# Changes to a minibinder against an AMP-binding enzyme C-terminal domain-containing protein

The target is an AMP-binding enzyme C-terminal domain-containing protein.

Target sequence: MGRGKDMIISGGLNVYPKEVEDVMDNMEIVKESAVVAAPHPDFGEAVVAVVVKSRSAEKMDDEEFKKKIVAECKKELANYKIPKKVFVLKELPRNAMGKVQKKQLRDEYKNLFAEK

Starting binder sequence: SREQARLLALFAEYLPPADWAELQRRLSPRALARYARIVVENGERAASNTAGLSEDDAYMVPYLNEDAIVRRFVERYLRAQQ

Co-folded model of the target and the binder:
Amino acid sequence: MGRGKDMIISGGLNVYPKEVEDVMDNMEIVKESAVVAAPHPDFGEAVVAVVVKSRSAEKMDDEEFKKKIVAECKKELANYKIPKKVFVLKELPRNAMGKVQKKQLRDEYKNLFAEK
Amino acid sequence: SREQARLLALFAEYLPPADWAELQRRLSPRALARYARIVVENGERAASNTAGLSEDDAYMVPYLNEDAIVRRFVERYLRAQQ
Repeated sequence: MGRGKDMIISGGLNVYPKEVEDVMDNMEIVKESAVVAAPHPDFGEAVVAVVVKSRSAEKMDDEEFKKKIVAECKKELANYKIPKKVFVLKELPRNAMGKVQKKQLRDEYKNLFAEK
Repeated sequence: SREQARLLALFAEYLPPADWAELQRRLSPRALARYARIVVENGERAASNTAGLSEDDAYMVPYLNEDAIVRRFVERYLRAQQ
């Protein structure tokens, strides 16, 4: 389980990024993933997934890829843990030590669900 | 709005006060009212029918259908409609 700072609270329910990441990372079409919270006006925080295609999925359409990610999550996870939004990236942001920079991702998506 | 207030009042009618208070702490009035409208309009099918819903509602409905307090509301409301 992740620590409290990495934990997502969506609609008052705890979502641990590693649990969601493990589901996606076990898929043959996924090279790696990161799950972060984004502020959401209705839920407080929403689950956001950032996913990198494996070589076997390199030529797959992004929308088809996202649908497969969500479908797999629906098979394995309670609905409140399913990513509300999935982004496909070429690579995850990492520091010099190779650690995924989740703060950078949270900063990038902080206004994703903001009301216009 | 008056429609939002009417829909929210359904939660107060069919849930114990402590349960309703907890939902209000966890979710926006807007989300709760949208969910209640879907239950009122679709009844039992709300649990399994996301066809024709907006993207936001199609995400929200399965999410809330699994919430223990929300399930209690739906069960009590639907029983009363029989």

All structures and outcomes here are computed predictions, and none has been tested by experiment.

1. With E66Q in the binder, predicted affinity falls sharply from that of the starting design. E66, on the binder's fifth helix, lies against target N79 and hydrogen bonds to both its backbone and its side chain. Glutamine has the same reach but swaps the carboxylate for a neutral amide, and the mutant cannot be placed reliably on the target. The site may need a charged hydrogen bond acceptor. E66 stays.

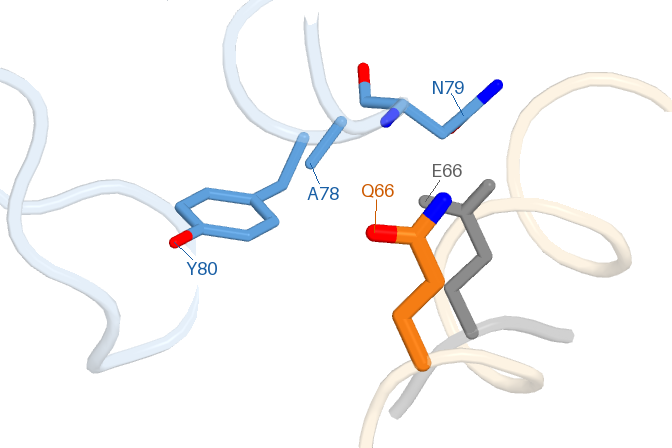
E66Q near target A78, N79 and Y80, with the old side chain in gray, the new one in orange and target residues in blue. In every panel, a dashed line is a polar contact in that particular model; some don't hold up in repeat predictions, and the text doesn't count them.

2. The R26Q mutant is expected to be a much weaker binder than the starting design. From the second helix, binder R26 hydrogen bonds to the backbone of target G11 and stretches across target G11, G12 and L13. No dependable binding mode emerges with glutamine, which is perhaps too short to cover this turn while reaching its backbone. The change is dropped.

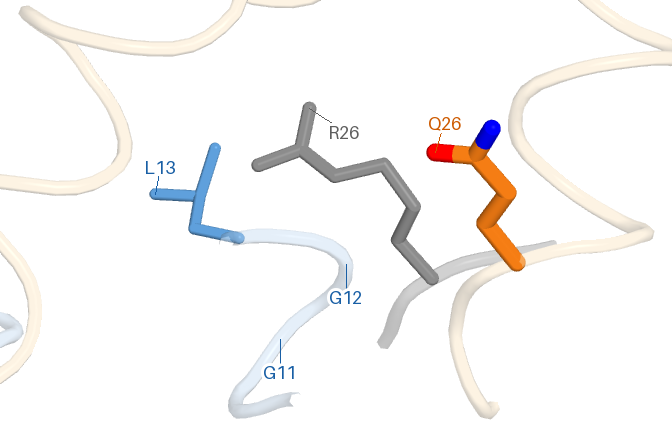
R26Q beside target G11, G12 and L13.

3. Y63F raises predicted affinity over the starting design. Binder Y63, on the fifth helix, rests against target F43 and Y80 and hydrogen bonds to the target's S10 side chain and S10 and G11 backbone. Phenylalanine gives up those bonds, keeps the aromatic neighbours and packs against S10 and G11 instead. Burying a hydroxyl means stripping away its water, and the bonds may not have repaid that cost. This mutant becomes the best design so far.

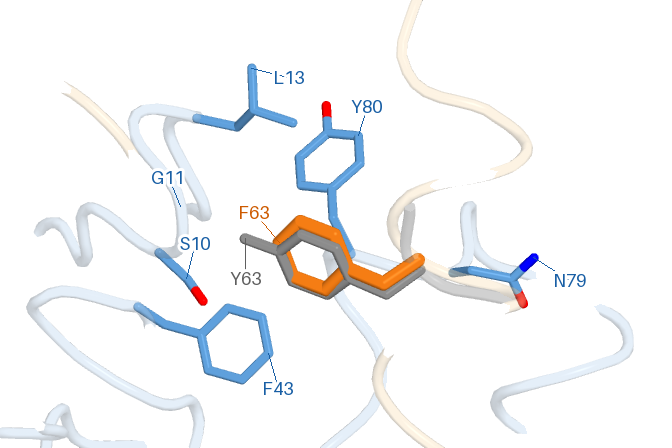
Y63F among target S10, G11, L13, F43, N79 and Y80.

4. Adding E66D to the Y63F design makes predicted affinity fall steeply. Aspartate keeps the negative charge but is one methylene shorter, and the model no longer settles on a bound arrangement. Taken with the glutamine result, this suggests that the hydrogen bonds to target N79 depend on both the charge and the length of glutamate. E66 is retained.

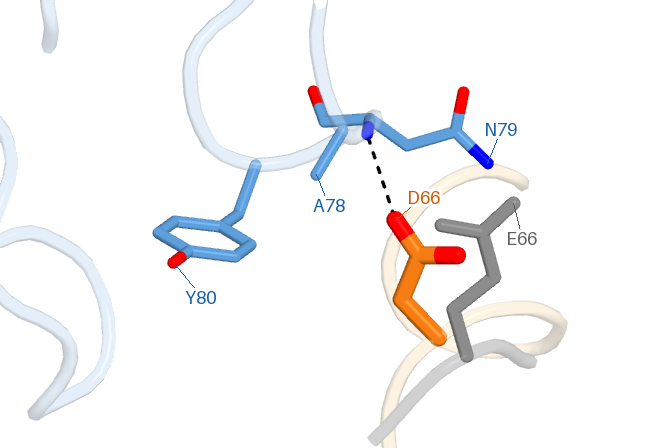
E66D with target A78, N79 and Y80.

5. D56W is expected to give a far weaker binder than the best design so far. Binder D56, on the fifth helix, forms a salt bridge with target K84. Tryptophan removes the charge and adds a large ring. Either could be responsible, and the mutant's placement is too uncertain to separate them. The change is not kept.

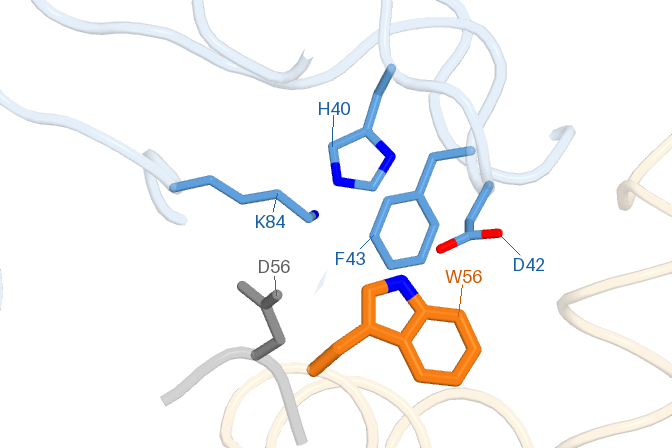
D56W alongside target H40, D42, F43 and K84.

6. With D67G, predicted affinity falls far below that of the Y63F design. Binder D67 sits in a loop just after the fifth helix and only grazes target L13, yet glycine leaves the complex poorly defined. The contacts do not explain so large a loss. Possibly the more flexible backbone unsettles the neighbouring binder residue E66. Aspartate stays.

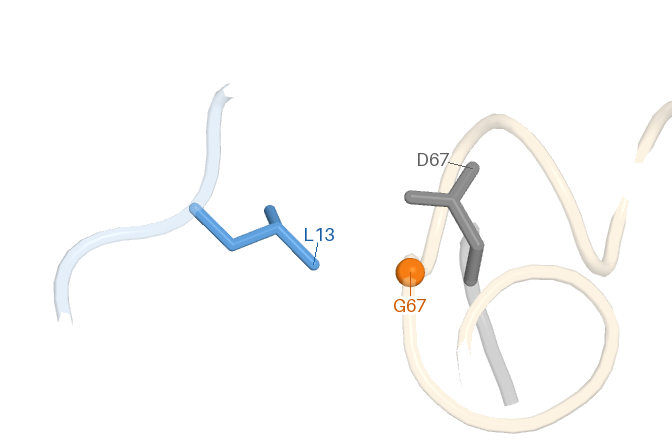
D67G and target L13.

7. The P62V mutant is expected to be a much weaker binder than the best design so far. Binder P62, in the fifth helix, leans against target N79 and hydrogen bonds to it through the binder's backbone. Valine does the same, so the contacts offer no explanation. Its branched side chain may sit awkwardly this close to the target, or alter the helix. It is not carried forward.

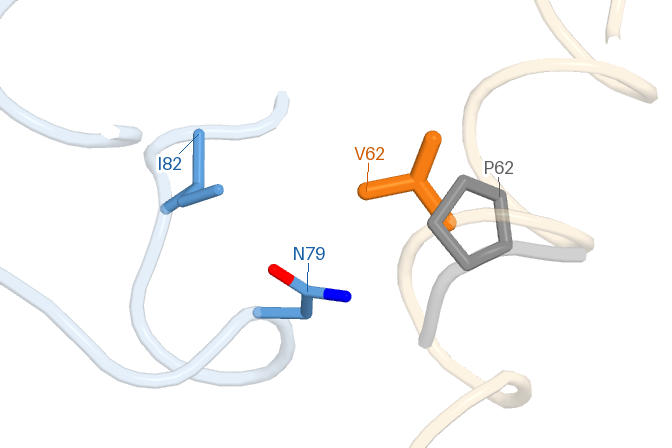
P62V next to target N79 and I82.

8. R30Y brings a large fall in predicted affinity relative to the Y63F design. Binder R30, on the third helix, forms salt bridges with target D42 and E115. Tyrosine can donate a hydrogen bond but has no positive charge for these acids, which may be why no convincing complex is predicted. R30 remains.

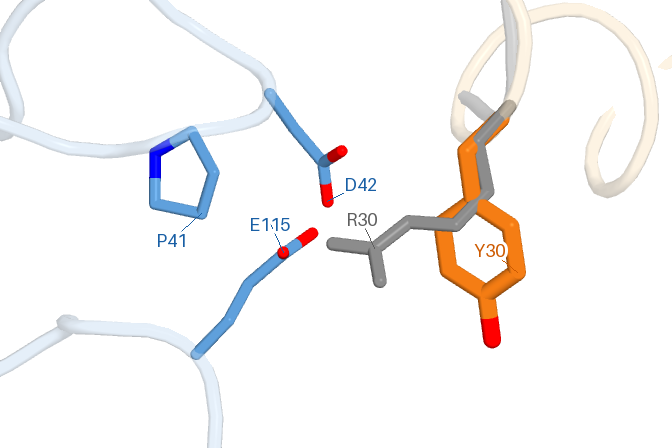
R30Y near target P41, D42 and E115.

9. With R30E, the design is expected to be a far weaker binder than the best design so far. The change puts a negative charge where arginine paired with target D42 and E115. The binder's position becomes uncertain, so no new contacts can be read, but lost salt bridges and added repulsion are plausible causes. The change is discarded.

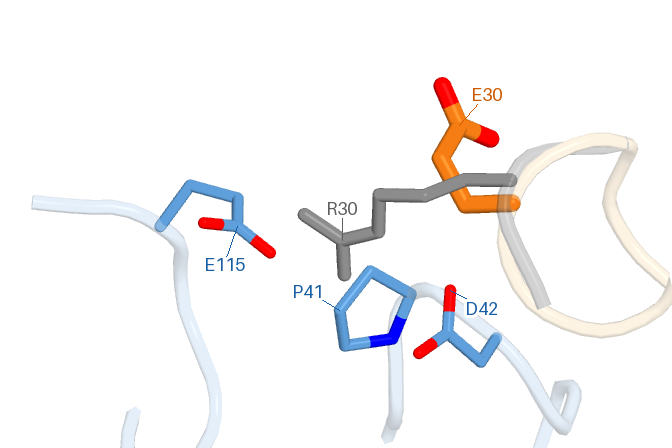
R30E with target P41, D42 and E115.

10. With P62G, predicted affinity rises above that of the Y63F design. Glycine keeps the backbone hydrogen bond to target N79 and loses proline's packing against it. Elsewhere, binder F63 gains contact with target L13, while binder M60 loses contact with target F43. Removing the side chain may let the helix settle differently against the target, an option valine would not offer. Y63F/P62G becomes the best design so far.

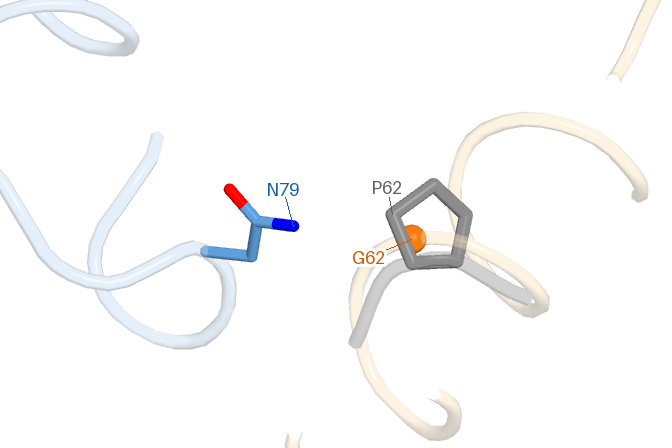
P62G beside target N79.

11. E66R, made on Y63F/P62G, lowers predicted affinity greatly. Binder E66 hydrogen bonds to target N79 through a carboxylate, which is an acceptor, whereas arginine is a longer, positively charged donor. The mutant has no trustworthy bound structure, consistent with N79 favoring an acceptor of glutamate's length and charge. E66 is kept.

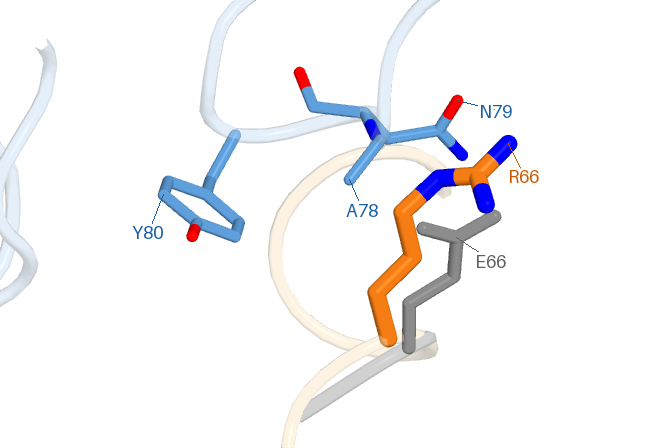
E66R laid onto the earlier design's pose, with target A78, N79 and Y80.

12. The R30P mutant is expected to be a much weaker binder than the best design so far. The salt bridges to target D42 and E115 disappear, and proline merely brushes D42. Binder L27 also loses its contact with target G11. Proline could distort the third helix, but the missing positive charge is the simpler inference, since tyrosine and glutamate lack it too. Arginine stays.

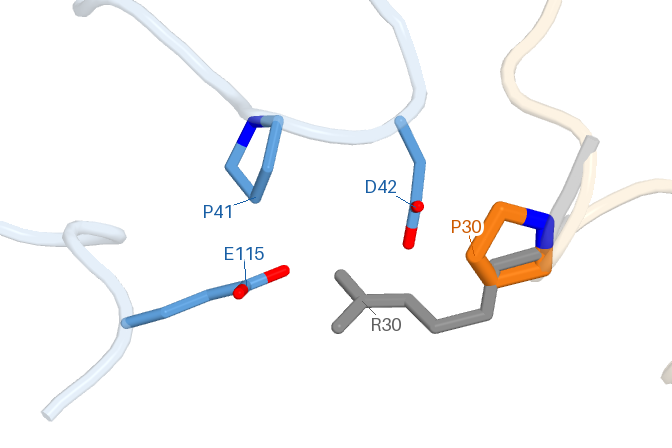
R30P alongside target P41, D42 and E115.

13. With R30I, predicted affinity falls far below that of Y63F/P62G. Isoleucine is short, branched and nonpolar, with nothing to replace the salt bridges to target D42 and E115, and the binding mode is left unresolved. This acidic patch seems to have little use for a hydrophobic partner. The change is dropped.

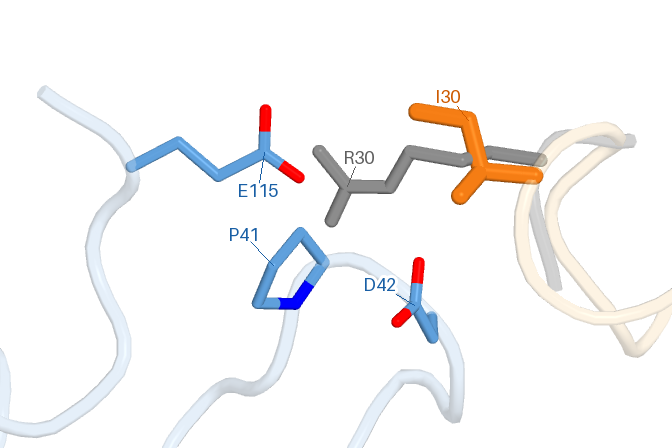
R30I next to target P41, D42 and E115.

14. R34K is expected to make a much weaker binder than the best design so far. Binder R34, a helical turn beyond R30, also forms a salt bridge with target D42. Lysine keeps the charge but makes no consistent contact with the target. In addition, binder R26 loses its packing against target L13, and binder L27 against target G11. Arginine's longer reach and flat guanidinium group may hold this part of the binder in place. R34 is retained.

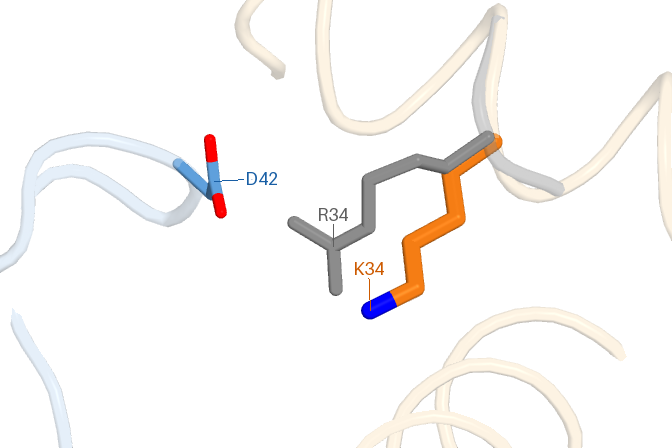
R34K and target D42.

15. When E66Q is made on the Y63F/P62G background, predicted affinity falls sharply, as it does on the starting design. The carboxylate that bonds to target N79 is gone, and again the binder cannot be positioned with confidence. The changes at binder positions 62 and 63 apparently do not relieve the dependence on glutamate, which stays.

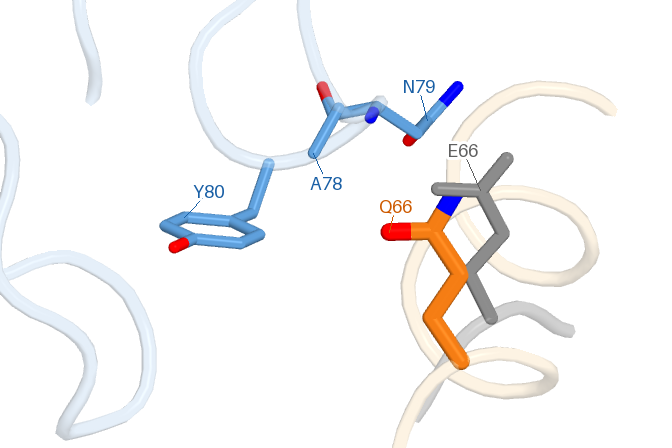
E66Q beside target A78, N79 and Y80.

16. The R26Y mutant is expected to be a far weaker binder than the best design so far. A rigid ring replaces the flexible chain that lies over target G11, G12 and L13 and bonds to the G11 backbone, and no clear complex results. As glutamine also fares badly, the turn probably favors arginine's combination of length and a charged, hydrogen-donating tip. The change is not kept.

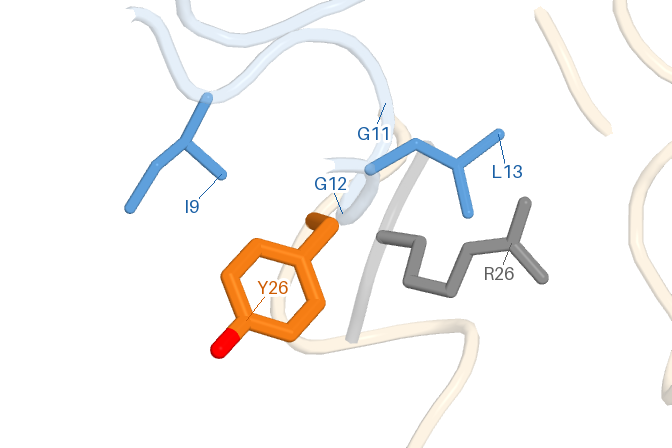
R26Y among target I9, G11, G12 and L13.

The best design overall is Y63F/P62G, which has a confidently modelled interface and is expected to be a much stronger binder than the starting design.

Final binder sequence: SREQARLLALFAEYLPPADWAELQRRLSPRALARYARIVVENGERAASNTAGLSEDDAYMVGFLNEDAIVRRFVERYLRAQQ

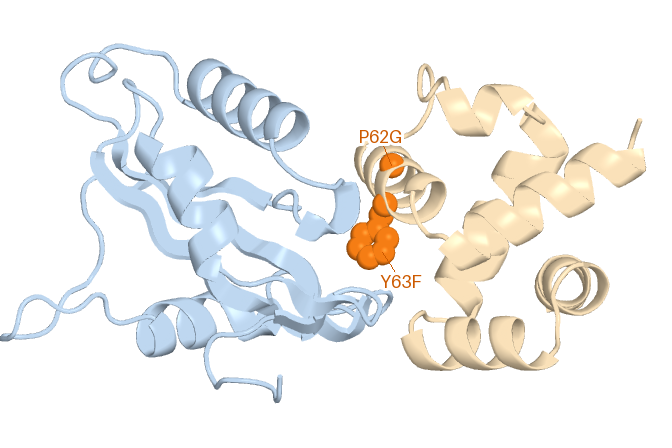
The whole final complex, with the target in pale blue, the binder in pale orange and the side chains that differ from the start as orange spheres.

The predictions favor a binder with a nonpolar aromatic centre and closely matched polar contacts around it. At binder position 63, phenylalanine is preferred to tyrosine against target S10, G11, L13, F43 and Y80. At position 62, glycine does better than proline and valine much worse, although all keep the backbone hydrogen bond to target N79.

Around that centre, the predictions favor arginine at binder position 26 for the target's G11 to L13 turn, at 30 for target D42 and E115, and at 34 for target D42. They favor aspartate at 56, opposite target K84, and glutamate at 66, against target N79. Binder L27, S28, A31 and Y59 also contribute contacts around target D42 and F43, but they are never varied, so their preferences are unknown.

The changes to avoid, as modelled, are those that remove or reverse these charges, along with glycine in the binder loop at 67. Even swaps that preserve charge, E66D and R34K, cost a great deal of predicted affinity, so side chain length and shape appear to matter as well.